# Reading the interface between a minibinder and a bacterial mobilization protein

The starting design was a 63-residue, largely helical minibinder, and its target was a bacterial mobilization protein, possibly just one domain of it. The modelling did not settle on a reliable placement of this binder against the target, so there were no trustworthy contacts to begin from.

Target sequence: MPSSFNKKAKTINVNLTQDEYDKIQKLAEIRHLNPTSYTKLVALGNRIKPTVIKSEDDTSDLHEIIEQLKNSNSTLKSERDIFKEKANLFDLFLEHVNENAFIDFDSFKHDTELRKAIMNLKKDRENL

Starting binder sequence: SEFVERAEREMRRRFADAPNMSPAEPRAAIIGGWEFIVDVLPEISESEMEQALMILFAHLNAQ

All the structures and binding effects described here were computed, and it would take experiments to confirm them. Each variant was made from the parent sequence, meaning the best design up to that point, and was judged against it.

## Helix 2 and the loop that follows it

The first variant combined binder Asp39 to Gln, in helix 2, with Ser45 to Gln, in the following loop. The pair was predicted to be tolerated, with binding about the same. One mutation removed a negative charge and the other lengthened a small polar side chain, but both positions stayed hydrophilic, which may be why little changed. Neither design had a dependable docking arrangement, and the starting design remained the parent sequence.

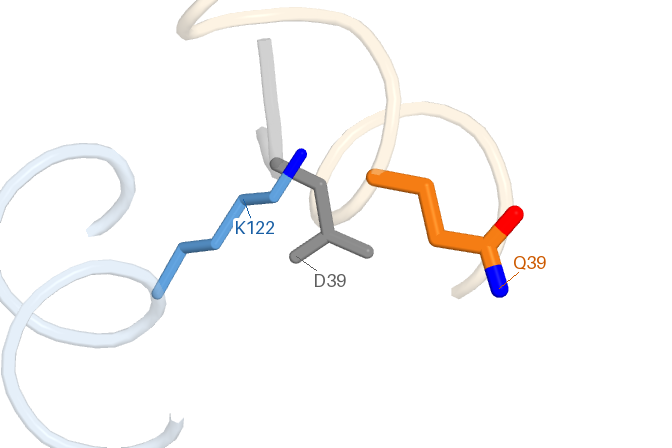
Binder Asp39 to Gln is shown near target Lys122, with the old binder laid onto the new pose, the old side chain in gray, the new one in orange and the target in blue. Each close-up shows one of several predicted models, with close polar atoms joined by dashes; the discussion ignores those that don't recur across predictions.

Changing binder Ile44 to Trp was predicted to impair binding. This put a large, rigid ring system in place of a compact branched side chain in the loop between helices 2 and 3. The loop may have accommodated that bulk poorly, although the placement was too uncertain to identify a clash. Ile44 was kept.

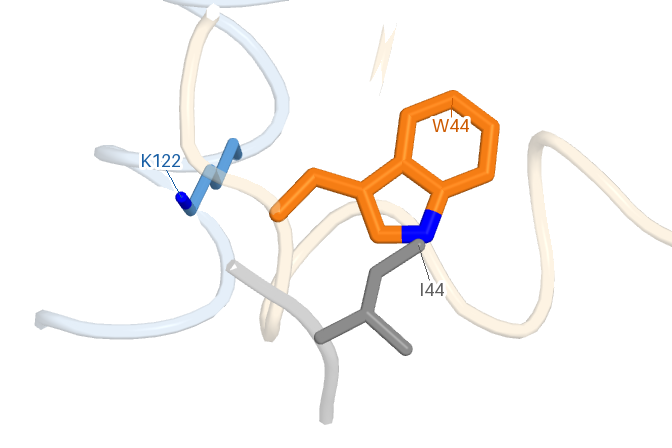
Binder Ile44 to Trp is shown with target Lys122.

Ile31 to Leu, in the binder's helix 2, was predicted to be harmless but brought no real gain. The two side chains have the same size and similar hydrophobicity, differing in where they branch, so a neutral result was chemically reasonable. The binding geometry stayed unresolved, and the parent sequence retained Ile31.

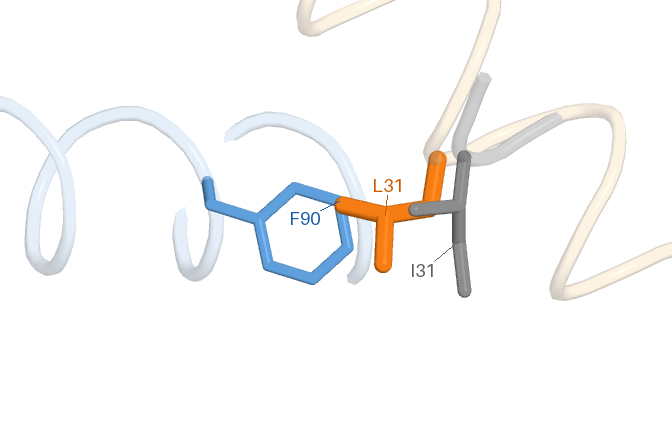
Binder Ile31 to Leu is shown beside target Phe90.

Near the end of the same helix, Leu41 to Asn was predicted to weaken binding. Asparagine is shorter, polar and less inclined to form a helix, so the cost could have come from lost hydrophobic surface or a less stable helix end. There were no reliable contacts to distinguish these explanations, and the mutation was dropped.

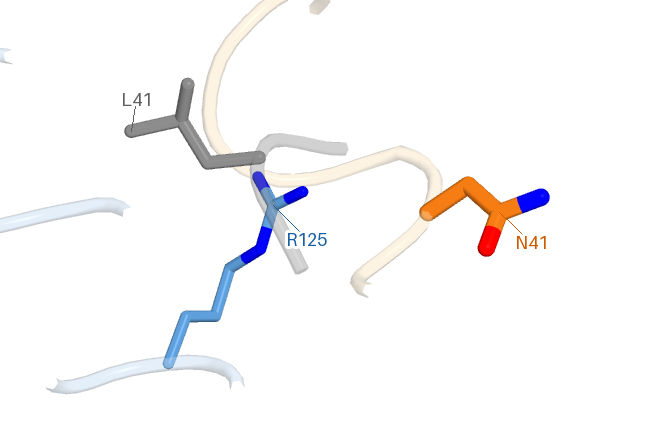
Binder Leu41 to Asn is shown with target Arg125, with the old binder overlaid on the new pose.

Binder Leu41 to Phe was predicted to be harmful as well, again without a well-defined complex. Phenylalanine is strongly hydrophobic, so greasiness alone did not seem to be enough here. Taken together, the two substitutions suggested a preference for leucine's moderate size and aliphatic shape, and Leu41 stayed.

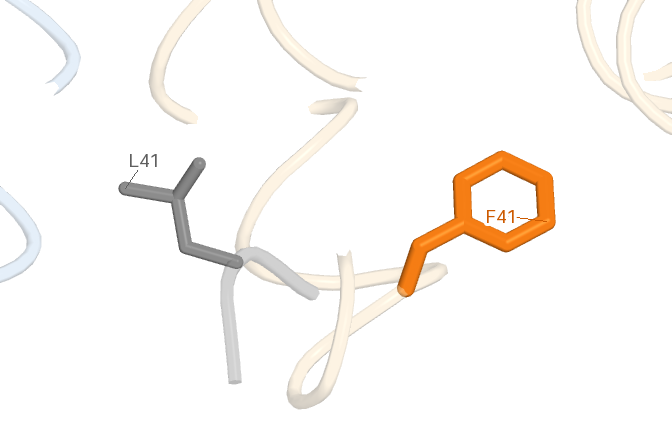
Binder Leu41 to Phe is shown with the old binder overlaid on the new pose and no target residue near enough to draw.

Predicted affinity decreased when binder Trp34, in the middle of helix 2, was changed to Ile. The position remained hydrophobic but lost its broad aromatic face and much of its reach. Either could have mattered, though the uncertain docking left that an inference from chemistry alone. The mutation was not carried forward.

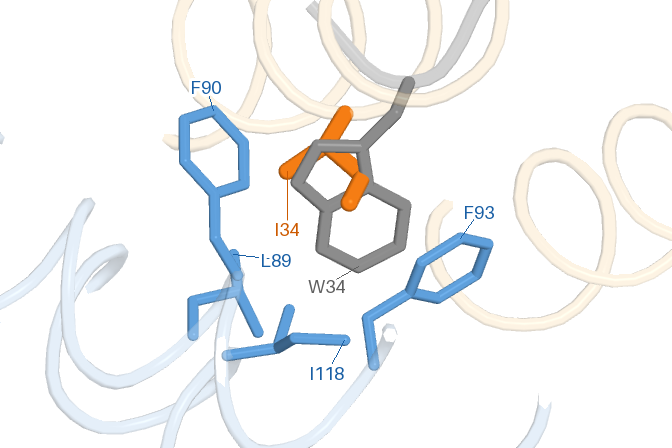
Binder Trp34 to Ile is shown among target Leu89, Phe90, Phe93 and Ile118.

## Around the target's loop

Asn61 to Met, near the end of the binder's helix 3, was predicted to be damaging. Asparagine's amide can donate and accept hydrogen bonds, whereas methionine offers a longer, mostly nonpolar chain. Loss of a polar interaction was therefore plausible, but neither complex was defined well enough to show one. The starting design was still the parent sequence.

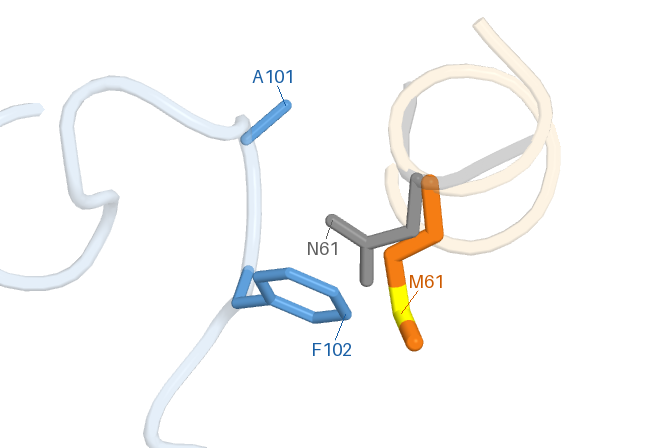
Binder Asn61 to Met is shown near target Ala101 and Phe102, with the old binder superimposed on the new pose.

Pro26 to Arg, early in the binder's helix 2, was predicted to improve binding. The binder now took up a credible position on the target, with Arg26 resting against target Ala101 and forming a hydrogen bond to its backbone.

Two effects may have contributed. Proline lacks the backbone NH used in helical hydrogen bonding, so replacing it could have made helix 2 more regular. Arginine is also a long hydrogen-bond donor, well suited to the free backbone carbonyls that loops often present. This one substitution could not separate the benefit of losing proline from that of gaining arginine. The Arg26 variant became the parent sequence.

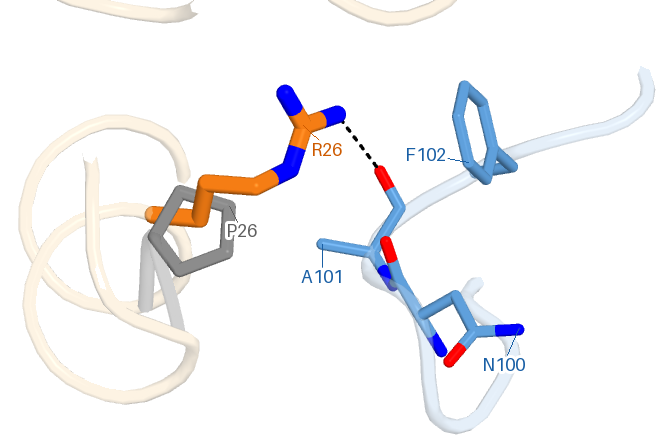
Binder Pro26 to Arg is shown with target Asn100, Ala101 and Phe102.

## Where helix 2 and its loop meet the target's helices

On that background, binder Trp34 to Lys was predicted to weaken binding severely. In the parent sequence, the tryptophan lay against a hydrophobic patch formed by target Leu89, Phe90, Phe93, Phe108 and Ile118. With lysine there, the binder no longer docked convincingly. The likely reason was that a broad nonpolar surface had been replaced by a charge, which is costly to bury among side chains that cannot pair with it. The variant was discarded.

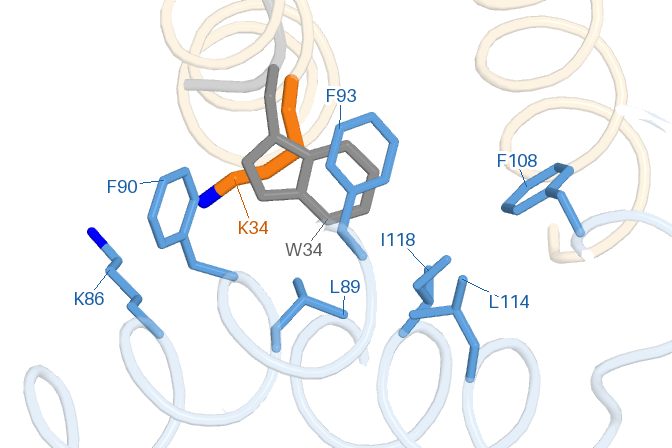
Binder Trp34 to Lys is shown with surrounding target residues, including Leu89, Phe90, Phe93, Phe108 and Ile118.

Binder Val38 to Thr together with Asp39 to Phe was predicted to be highly damaging. Val38 had touched target Lys86 and Leu89, while Asp39 had formed a salt bridge with that same lysine. Both binder residues had also made backbone hydrogen bonds to target Arg125. After the mutations, no reliable arrangement remained.

Threonine introduced a hydroxyl at a nonpolar contact, and phenylalanine replaced the negative charge with a bulky ring. Neither could be blamed individually. The earlier tolerance of Gln39 also cautioned against attributing everything to charge, although that result came from a poorly docked background. Both mutations were left behind.

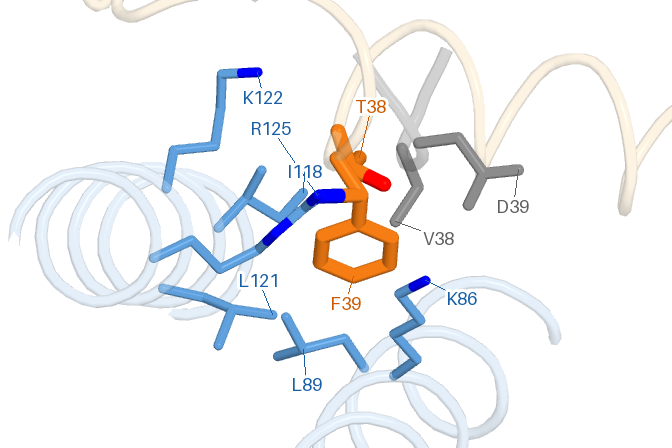
Binder Val38 to Thr and Asp39 to Phe are shown with target Lys86, Leu89, Ile118, Leu121, Lys122 and Arg125.

Binder Trp34 to Phe was predicted to strengthen binding greatly. The smaller ring kept the contacts with target Leu89, Phe90, Phe93 and Ile118, while giving up Phe108. New contacts appeared along helix 2: binder Pro23 met target Asn100, binder Ile31 met target Leu94, and binder Glu35 met target Phe90.

One reading was that phenylalanine preserved aromatic packing while letting the whole helix settle more closely. That fitted the other residues tried here, since isoleucine lacked the ring, lysine brought a charge, and tryptophan may have been somewhat too large. Phe34 joined Arg26 in the parent sequence.

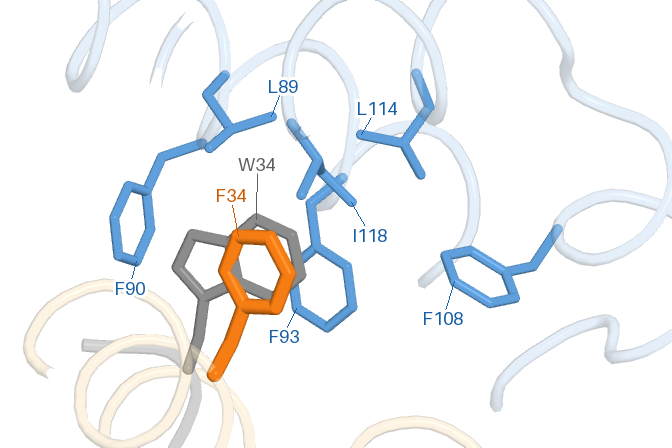
Binder Trp34 to Phe is shown among target Leu89, Phe90, Phe93, Phe108, Leu114 and Ile118.

In the binder's loop, Ile44 to Tyr was predicted to be harmful. The backbone hydrogen bond from this position to target Lys122 survived, and the differences lay nearby. Binder Val38 lost contact with target Phe90, binder Leu41 lost target Leu121, and binder Asp39 exchanged its backbone hydrogen bond to target Arg125 for a salt bridge. As tryptophan had also fared poorly at position 44, a large aromatic residue there may have disturbed the seating of the end of helix 2. Ile44 was retained.

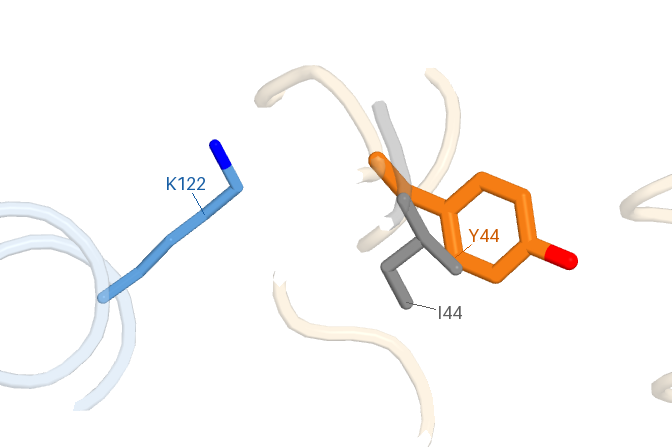
Binder Ile44 to Tyr is shown beside target Lys122.

## Helix 3 and the end of helix 2

Phe57 to Val and Leu60 to Ala, made together in the binder's helix 3, were predicted to be advantageous. Val57 no longer reached target Phe93 but still touched Ile103, Phe105 and Phe108, and Ala60 kept the contact with target Ile103. Elsewhere, binder Arg26 gained contact with target Phe102, binder Ile30 with target Ile103, and binder Met54 with target Phe108. In exchange, binder Val38 lost target Phe90 and binder Met49 lost target Met119.

Reducing bulk may have let both helices fit better around the target's loop and the neighbouring phenylalanines. Because neither mutation was tested alone, the credit belonged to the pair, and both entered the parent sequence.

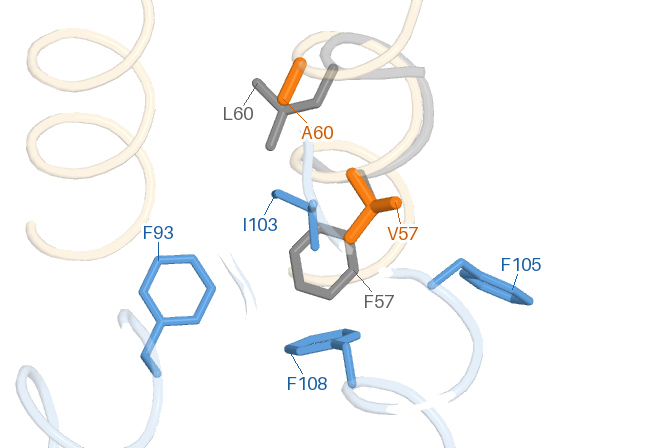
Binder Phe57 to Val and Leu60 to Ala are shown with target Phe93, Ile103, Phe105 and Phe108.

Predicted affinity was essentially unchanged by Val40 to Arg in the binder's helix 2. Valine had only grazed target Arg125, and the new arginine found no consistent partner. A contact between binder Leu56 and target Phe93 disappeared without evident cost. Position 40 probably lay at the margin of the interface, where a charge could remain in water. The parent sequence kept Val40.

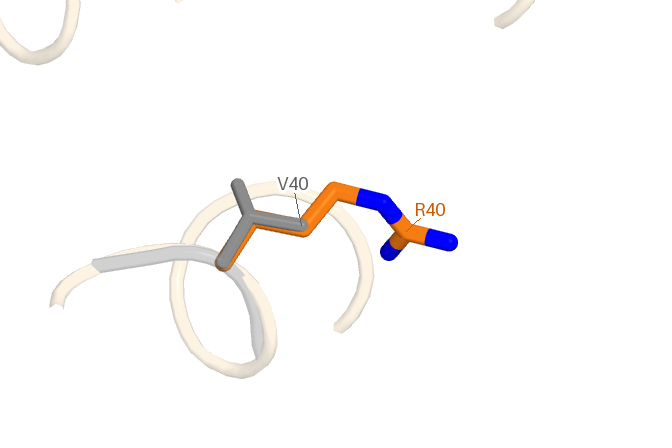
Binder Val40 to Arg is shown with no target residue close enough to draw.

Glu50 to Asp, in the binder's helix 3, was predicted to be tolerated, leaving binding much as before. The shorter acid still formed the salt bridge with target Arg115, which probably explained the result. Binder Glu46 also paired with that arginine and binder Met49 regained target Met119, while binder Met54 and Leu56 lost target Phe108 and Phe93, respectively. With no net advantage from these trades, Glu50 stayed.

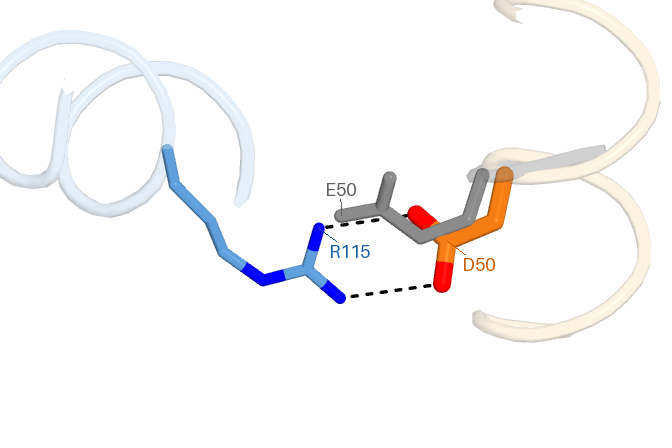
Binder Glu50 to Asp is shown with target Arg115.

Back in the binder's helix 2, Val38 to Phe was predicted to impair binding. The residue kept its contacts with target Lys86 and Leu89 and its backbone hydrogen bond to Arg125, and it now also pressed against target Phe90, Leu121 and Arg125. However, binder Asp39 lost its salt bridge with target Lys86, and binder Leu41 lost contact with target Leu121. The ring appeared to gain its extra reach at its neighbours' expense, so Val38 was kept.

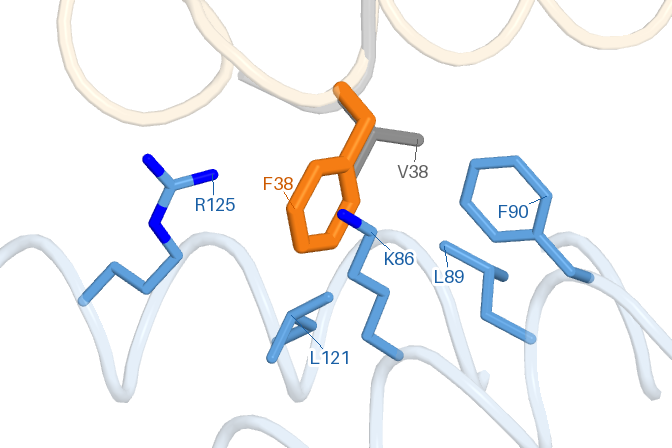
Binder Val38 to Phe is shown among target Lys86, Leu89, Phe90, Leu121 and Arg125.

## What this target wants from a binder

The best design overall carried Pro26 to Arg, Trp34 to Phe, Phe57 to Val and Leu60 to Ala. It was predicted to bind far better than the starting design, and its interface was modelled with confidence.

Final binder sequence: SEFVERAEREMRRRFADAPNMSPAERRAAIIGGFEFIVDVLPEISESEMEQALMILVAHANAQ

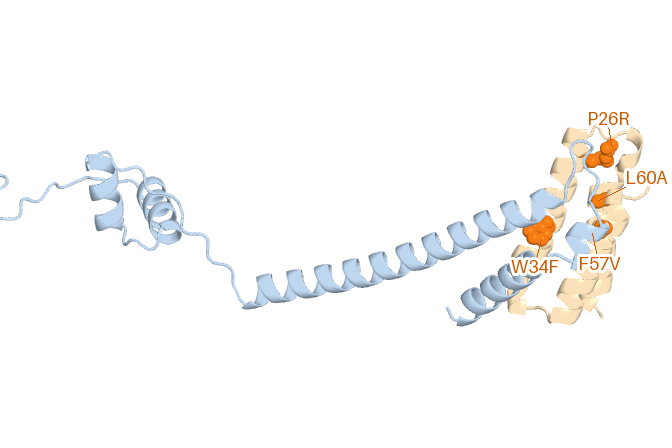
The whole final complex is shown with the target in pale blue, the binder in pale orange and the side chains that differ from the start as orange spheres.

The predictions favored a hydrophobic face with carefully sized side chains. At its centre, binder Phe34 lay against target Leu89, Phe90 and Phe93, flanked by binder Ile30 and Ile31 on one side and a compact Val38 on the other. Binder Leu41 supplied an aliphatic contact with target Ile118, Leu121 and Lys122. On helix 3, binder Leu53, Met54, Val57 and Ala60 covered target Ile103, Phe105 and Phe108, with the smaller pair preferred at positions 57 and 60.

Around that face, the favored design placed polar partners. Binder Arg26 and Asn61 formed hydrogen bonds to the target's loop backbone, at Asn100 and Ile103 in the final model. Binder Asp39 paired with target Lys86, and either acid at binder position 50 could pair with target Arg115. The backbone at the end of helix 2 and in the following loop engaged target Lys122 and Arg125, while binder position 40 accepted valine or arginine.

The predictions argued against proline at binder position 26; lysine, isoleucine or tryptophan at 34; phenylalanine at 38; Thr38 combined with Phe39; asparagine or phenylalanine at 41; large aromatics at 44; and methionine at 61. Although the target's site was rich in phenylalanines, added aromatic bulk repeatedly lowered predicted affinity, and the models favored side chains that left their neighbours room to reach the target.